# Side-chain substitutions in a minibinder against Tindallia 8-oxo-dGTP diphosphatase

The target is the 8-oxo-dGTP diphosphatase of Tindallia, a type of enzyme that clears an oxidized nucleotide before it can enter DNA.

Target sequence: MIHVTAAILRNESNKILIARRPPGKNLAGYWEFPGGKIEENESPEESLKRELKEEMNITVEVGKQLGETTHTYDTFTVHLMLYETALLSGDIQLKEHDRMAWVAAEELLDYLMAPADLPMIENLINTD

The starting design, a 64-residue minibinder, has the sequence: SLPKSEEVALRVMVAASKVIIRENRGKPEEEVWRKVMAYFPGKSDEVVRRARAAFERLWPLLSQ

Here is the predicted structure of the unmutated complex.
């Protein structure tokens, strides 16, 4: 089972950060909530802090878990955990993704979102 | 005329169908539909029926 964390990071206008996967990667051109695989001996909080620093050069505070989903593919299972996240410091610098956007929850469906992120968008729209 | 929460669910399921059909080209239609449903357990019969109707309209357009 692969454990993955993702961040719901909101700006002052309550818009949510999404980022587009670069060419040459699986699901290239798809938009996603930033995050990644949890490493050995790493908590979900530690993983998100590390991933956002590595991918975007920002320091964040990780809040409550907003949801989770598990999906079994033919050869592996993914456990995705979504966390409320706040920017503490830094300006976003895209080190992995090729585009970013701040998007209102109701407008997320205007973007080509990665399949694993889609079930959580329903909850985000209903609570916004 | 669906309740607002079910209208949102339908919108998300339609968007998911577009993505999932594209990612599963070459697979049988019913197999791909089951993958969509796996992401959205517990939806009302009406939401599921409308989502399936939309999926059927999208299928010939996206399942190359």
């Amino acid at each position: 089972m692969i454990h993955v964390t993702a961040a719901i990071l909101r700006n002052e206008s309550n818009k949510i950060l999404i980022a587009r996967r670069p060419p040459g990667k699986n699901l290239a051109g798809y938009w996603e909530f930033p995050g990644g695989k949890i490493e050995e001996n790493e908590s979900p909080e530690e993983s998100l802090k590390r991933e956002l620093k590595e991918e975007m050069n920002i320091t964040v505070e990780v809040g409550k878990q907003l949801g989770e989903t598990t999906h079994t593919y033919d050869t592996f299972t993914v456990h995705l955990m979504l966390y409320e996240t706040a920017l503490l410091s830094g300006d976003i610098q895209l080190k992995e993704h090729d585009r970013m956007a701040w998007v209102a929850a109701e407008e997320l469906l205007d973007y080509l979102m990665a399949p694993a992120d889609l079930p959580m968008i329903e909850n985000l729209i209903n609570t916004d | 005329s669906l309740p607002k929460s079910e209208e949102v669910a339908l919108r998300v399921m339609v968007a998911a169908s577009k993505v999932i059909i594209r990612e599963n080209r070459g697979k049988p239609e019913e197999e791909v539909w089951r993958k969509v449903m796996a992401y959205f357990p517990g939806k009302s019969d009406e939401v599921v029926r409308r989502a399936r109707a939309a999926f059927e309209r999208l299928w010939p357009l996206l399942s190359q």

The site centers on a helical part of the target bearing L109, P115, L118, P119, E122 and I125, flanked by L27 in a loop and Y30 and H71 in strands. The binder lays its first helix across this surface, with further contacts from its second helix and a loop. All structures and binding effects described here are computed, and none has been measured. Substitutions always refer to the binder, and each variant is made from, and compared with, the best design so far.

## 1. V8I+A15E+A38G

The V8I+A15E+A38G mutant should bind less avidly than the starting design. Binder I8 keeps the valine's contacts with target E122 and I125, and G38 remains marginal. E15 packs against target L109, placing a carboxylate beside a hydrophobic residue, while binder E31 comes near the like-charged target D74. Either could be costly, as could a helix-weakening glycine. The starting design is kept.

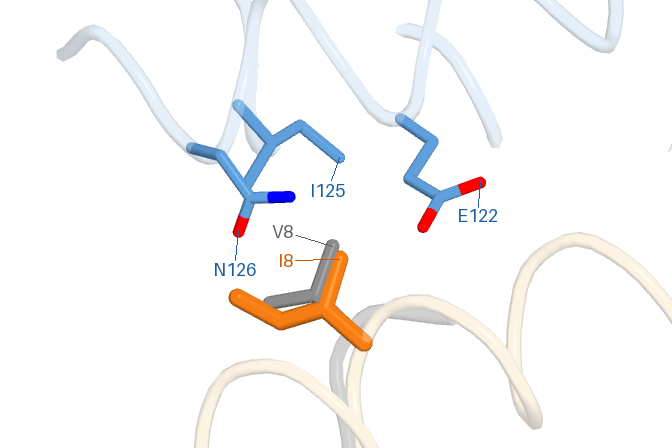
V8I beside target E122, I125 and N126, with the old side chain in gray, the new one in orange and target residues in blue. Only one of the repeated predictions is pictured each time, with dashes for its possible hydrogen bonds; a bond that most other predictions lack is treated as absent in the text.

## 2. V19F+R22I+E23I

For V19F+R22I+E23I, the predicted consequence is that binding worsens. Binder V19, in the first helix, rests against target Y30, P115 and L118, whereas F19 keeps only Y30. I23 gives up the glutamate's hydrogen bond to target Y30 and most of its packing, and position 22 stays peripheral. The added hydrophobicity thus comes with less contact, and the variant is set aside.

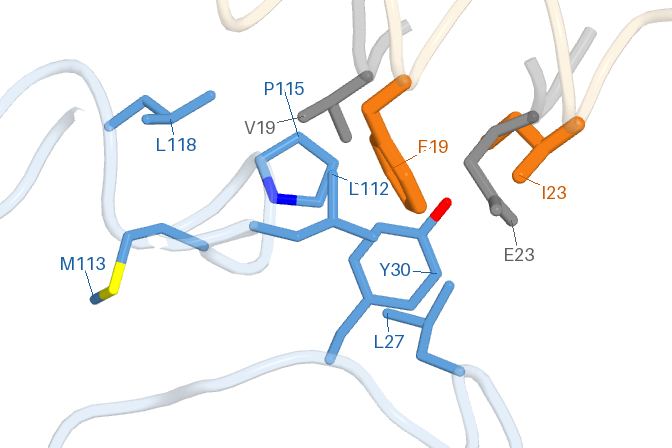
V19F and E23I near target L27, Y30, P115 and L118.

## 3. V19L

Looking at V19L, the computed verdict on binding is unfavorable. Leucine still meets target Y30 and P115 but loses L118. As with phenylalanine, a larger side chain reaches less of the surface, which suggests that space here is limited. Valine stays.

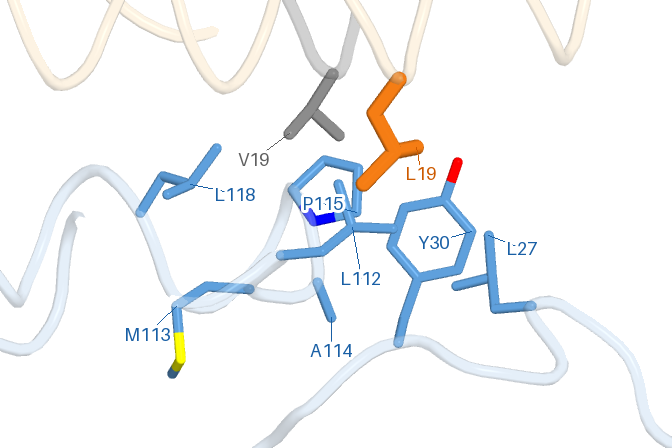
V19L among target Y30, P115 and L118.

## 4. V19A

The V19A mutant should bind more avidly than the best design so far. Alanine also loses target L118 and retains Y30 and P115, but its backbone now forms a hydrogen bond to Y30, and neighboring binder I20 gains contact with target P115. The small side chain probably lets the helix settle closer. V19A is carried forward.

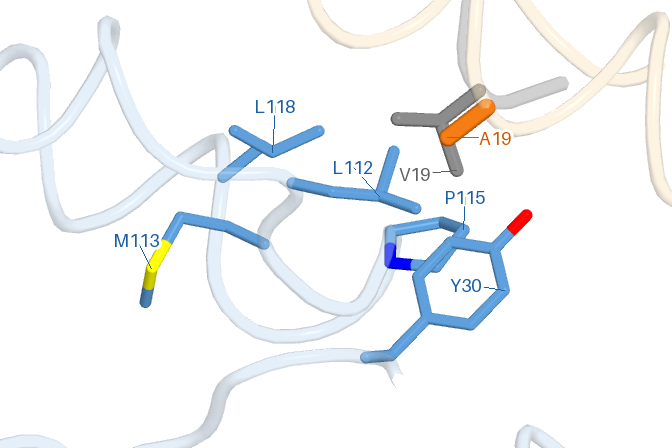
V19A with target Y30, P115 and L118.

## 5. A9N

With A9N, predicted binding worsens greatly. Binder A9, early in the first helix, only grazes target E122; asparagine packs against it and forms a hydrogen bond, while binder V8 trades target E122 for N126. The contacts do not readily explain so large a loss, although asparagine is poor at forming helices and costly to desolvate. Alanine is retained.

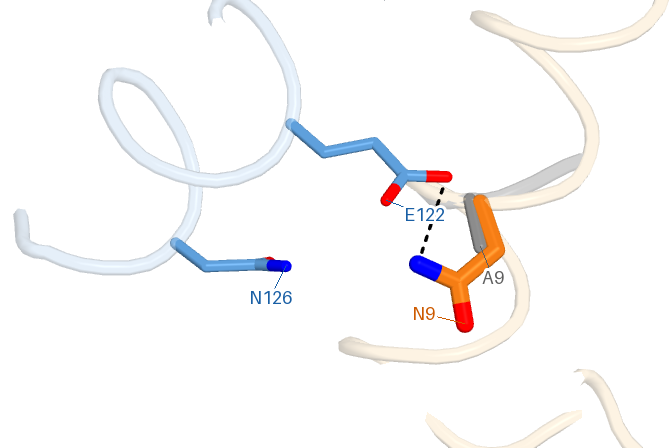
A9N beside target E122 and N126.

## 6. V8A+E23W

For V8A+E23W, the computed verdict is favorable. Tryptophan gives up the glutamate's hydrogen bond to target Y30 but spreads over N26, L27 and Y30, a surface that plausibly suits a broad aromatic ring. Binder A8 loses target E122 and only brushes I125, and binder A19 stops packing on target Y30. This variant cannot separate the two effects, and both substitutions are adopted.

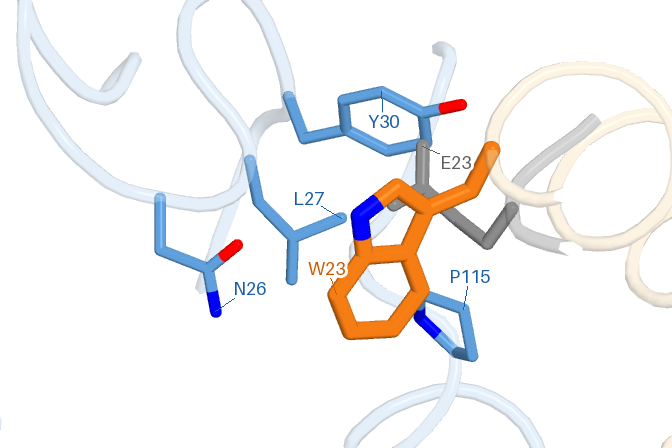
E23W against target N26, L27 and Y30.

## 7. W23E

The W23E mutant should bind far less avidly than the best design so far. Glutamate restores the side-chain hydrogen bond to target Y30 and still touches L27, but no longer covers N26. Because this reversal leaves binder A8 in place, it isolates the value of tryptophan, whose broad packing appears to outweigh the polar bond. W23 stays.

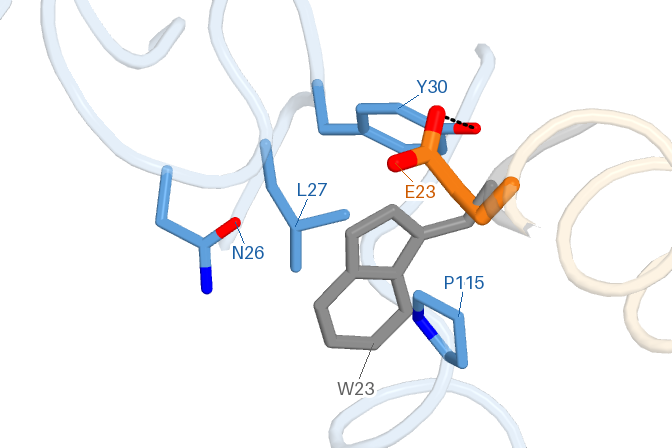
W23E with target N26, L27 and Y30.

## 8. E7R+A16M+I20L

With E7R+A16M+I20L, predicted binding improves. Where binder A16 had only slight contact with target L118, methionine extends across P115, L118 and P119. L20 keeps the contact with target P115, and position 7 has no stable partner before or after.

Elsewhere, binder A15 and R22 gain packing on target L118 and L112, respectively, and binder R11 gains a hydrogen bond to the backbone of target E106. Binder Y39 and F40 lose target A116 and P119, respectively. A flexible nonpolar chain filling the central patch is an attractive explanation, but methionine is not tested alone. All three substitutions are carried forward.

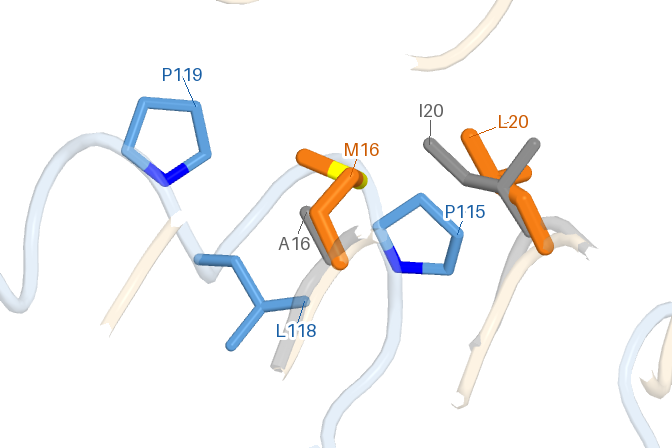
A16M and I20L over target P115, L118 and P119.

## 9. V12S+A15S+A19T

Looking at V12S+A15S+A19T, the computed verdict is strongly unfavorable, and no reliable bound arrangement emerges. In the best design so far, binder V12 packs on target L109, L118 and E122, A15 on target L118, and A19 on target P115. Three hydroxyl groups on this largely nonpolar face would probably shed water with little compensation. The variant is discarded.

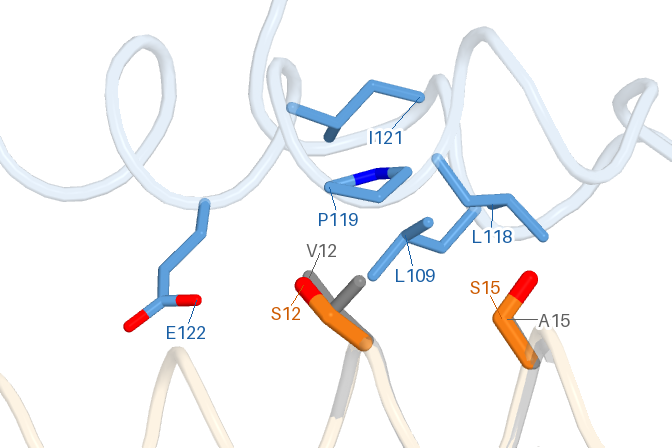
V12S and A15S near target L109, L118 and E122, with the variant overlaid on the earlier design's pose.

## 10. V12K+M16V+W23E

The V12K+M16V+W23E mutant should bind far less avidly, and it cannot be placed on the target with confidence. Lysine brings a charge to a position facing target L109 and L118, and valine has less reach than methionine toward target P115 and P119. Since W23E alone caused a large predicted loss earlier, the cost of the other two is uncertain. None is kept.

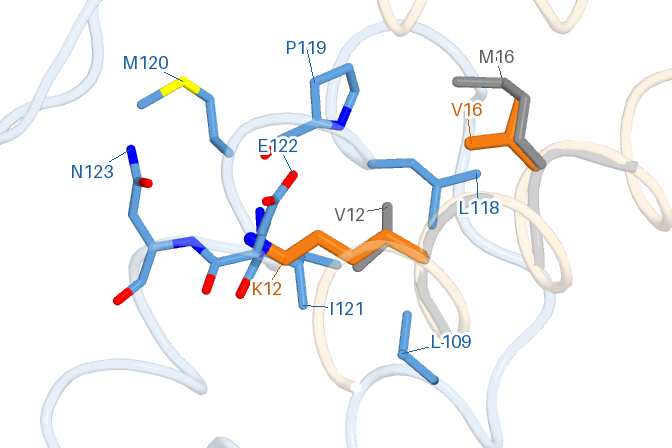
V12K and M16V near target L109, L118, P119 and E122, superimposed on the earlier design's pose.

## 11. W23F+K43S

With W23F+K43S, predicted binding worsens greatly. Binder W23 covers target N26, L27 and Y30, with a backbone-mediated hydrogen bond to Y30; the smaller phenylalanine keeps only L27. In the binder loop, serine removes the salt bridge from K43 to target E122. Two separate regions lose contact together, and neither substitution is adopted.

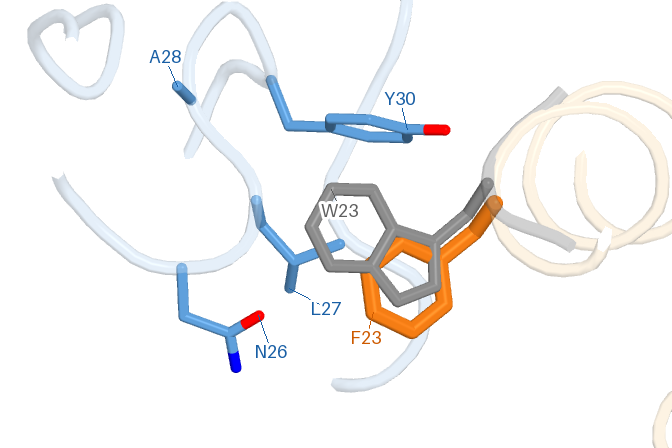
W23F beside target N26, L27 and Y30.

## 12. L20N

For L20N, the computed verdict is strongly unfavorable. Asparagine loses the leucine's packing on target P115, and the binder shifts. The hydrogen bonds from binder A19 to target Y30 and from binder Y39 to target Y73 disappear, as does the packing of binder R22 on target L112. Leucine, which is retained, seems to help seat the whole interface.

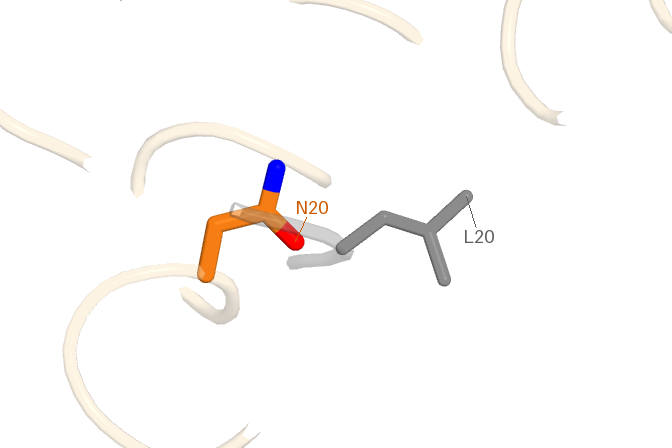
L20N, with the old binder overlaid on the new pose and no target residue near enough to be drawn.

## 13. A15I+W23Y+K43N

The A15I+W23Y+K43N mutant should bind far less avidly, and its placement on the target is unreliable. Isoleucine may crowd target L118, tyrosine offers a smaller ring to target N26, L27 and Y30, and asparagine cannot form a salt bridge with target E122. These remain untested explanations, and the best design so far stands.

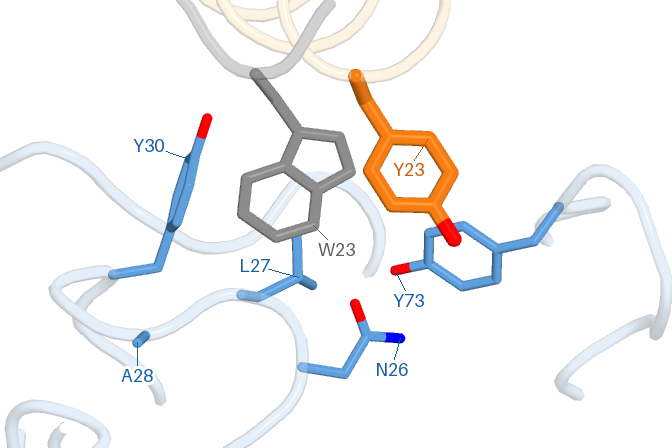
W23Y near target N26, L27, Y30 and Y73.

## 14. L20H

With L20H, predicted binding worsens greatly. Histidine leaves target P115 and makes only glancing contact with H71. Binder W23 exchanges target N26 for Y73, and binder Y39 bonds to the backbone of target T72, but the A19 hydrogen bond and R22 packing are again lost from the binder's first helix. Both polar replacements thus suggest a need for aliphatic packing at position 20, and leucine stays.

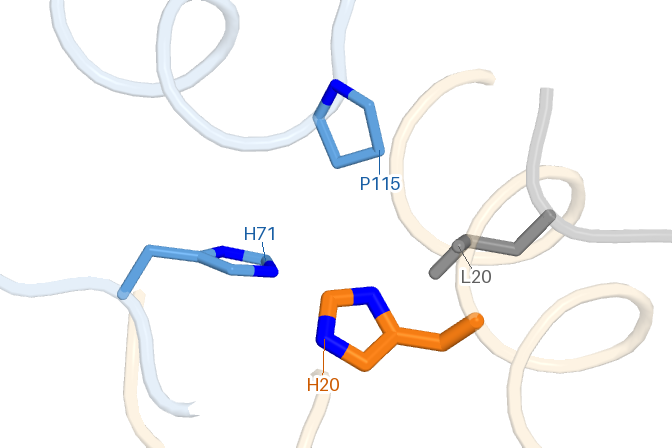
L20H with target H71 and P115.

## 15. K43S

Looking at K43S, the computed verdict is unfavorable. Serine, short and uncharged, loses the salt bridge to target E122, and a new one between binder K4 and target D128 evidently does not compensate. The loss is smaller than for W23F+K43S, implying that phenylalanine added a cost of its own there. K43 is retained.

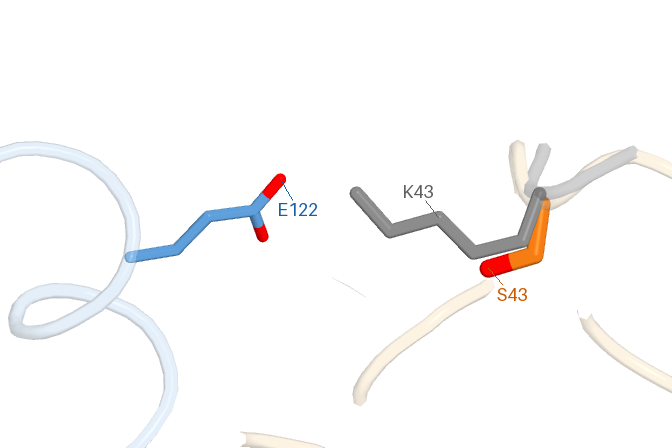
K43S and target E122.

## 16. K4E+A9I+V12I

The K4E+A9I+V12I mutant should bind less avidly. Binder I9 still packs on target E122, and I12 adds target I121 to the valine's contacts, while E4 loses a faint contact with target N126 and D128. Binder R11 no longer bonds to target E106, nor binder K43 to target E122. Extra bulk may disturb these polar links, although the charge reversal could also contribute. The variant is set aside.

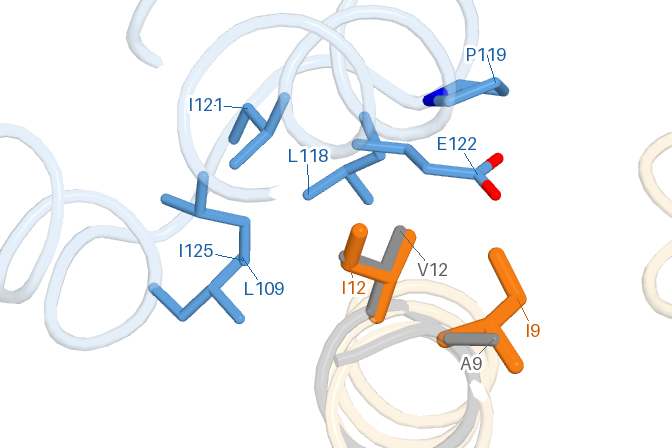
V12I and A9I against target L109, L118, I121 and E122.

## 17. S5M+W23Q+Y39S

With S5M+W23Q+Y39S, predicted binding worsens. Q23 forms a hydrogen bond to target Y30 but lacks the tryptophan's packing. In the second helix, binder Y39 lies on target H71, P115 and P119 and bonds to Y73, whereas serine scarcely reaches the surface. New contacts, including binder M5 with target N126 and binder K27 with target D74, apparently fail to offset the loss of two aromatic rings. Nothing is carried forward.

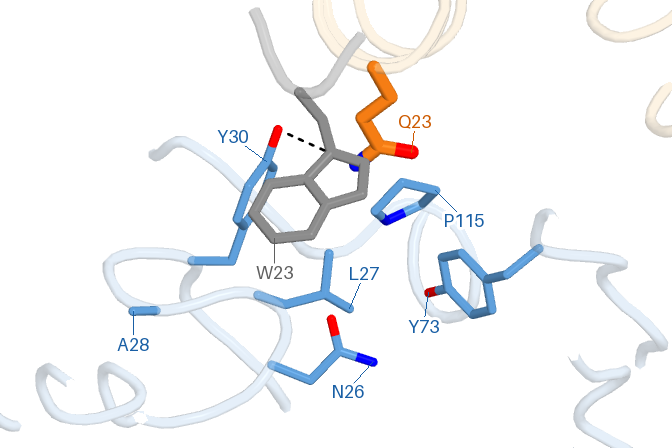
W23Q near target N26, L27 and Y30.

## 18. S5D+Y39L+K43R

For S5D+Y39L+K43R, the computed verdict is strongly unfavorable. Binder R43 preserves the salt bridge to target E122, and position 5 remains marginal. L39 only skims target T70 and H71, losing the tyrosine's packing and hydrogen bond, while binder A19, L20 and R22 also lose contacts. Removing the tyrosine is the likeliest cause, though it is not isolated. The variant is discarded.

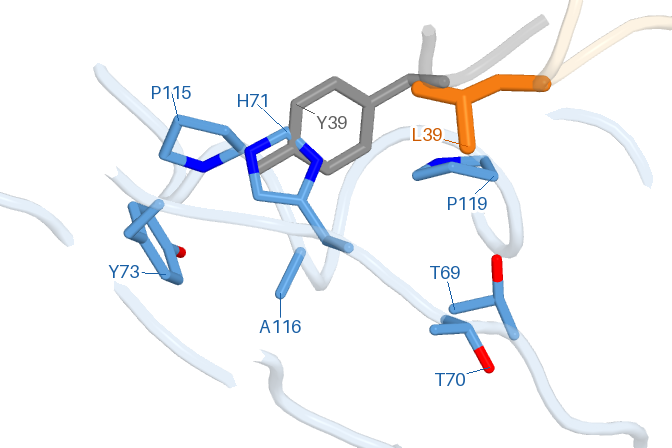
Y39L among target T70, H71, Y73, P115 and P119.

## 19. R11Q+A38S

The R11Q+A38S mutant should bind far less avidly. Binder R11, in the first helix, packs along target L109 and donates a hydrogen bond to the backbone of E106; the shorter glutamine loses that bond and most of the packing. S38 makes no stable contact, and its neighbor Y39 loses the bond to target Y73. Either substitution could contribute, and neither is kept.

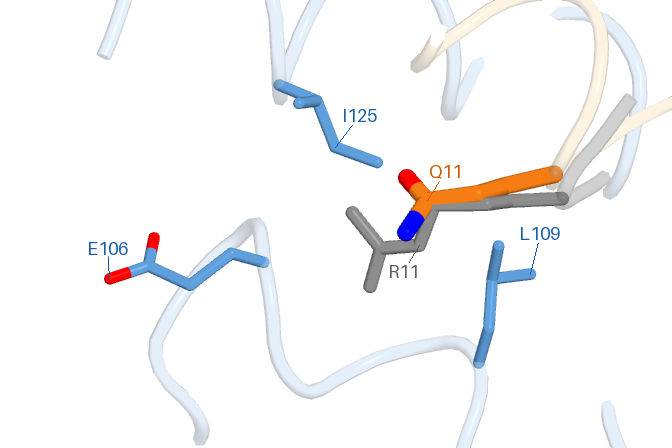
R11Q near target E106, L109 and I125.

## The best design and the requirements of the site

The best design overall is variant 8, which carries E7R+V8A+A16M+V19A+I20L+E23W. It is predicted to bind far better than the starting design, with a confidently modelled interface.

Final sequence: SLPKSERAALRVMVAMSKALIRWNRGKPEEEVWRKVMAYFPGKSDEVVRRARAAFERLWPLLSQ

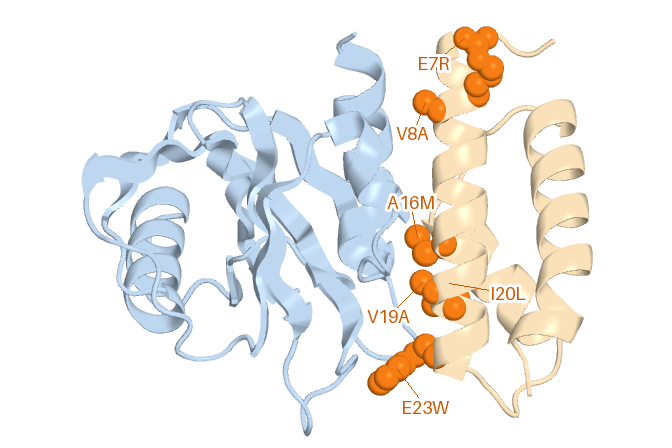
The final complex, with the target in pale blue, the binder in pale orange and side chains that differ from the start as orange spheres.

The predictions favor a first helix with a nonpolar face fitted closely to target L109, P115 and L118. Single substitutions support a small residue at binder position 19, an aliphatic one at 20, alanine over asparagine at 9, and tryptophan at 23 to cover target N26, L27 and Y30. They also support a positive charge at binder position 43, opposite target E122.

Evidence from combined substitutions is less direct. It favors binder V12 and A15 against target L118, M16 across the target's P115, L118 and P119, R11 reaching the backbone of target E106, and Y39 spanning target H71, Y73 and the two prolines.

The predictions disfavor polar or charged groups on the central nonpolar face, added bulk at binder position 19, and smaller replacements for binder W23 or Y39. A new hydrogen bond or salt bridge does not by itself signal better predicted binding, particularly when close packing is lost along the way.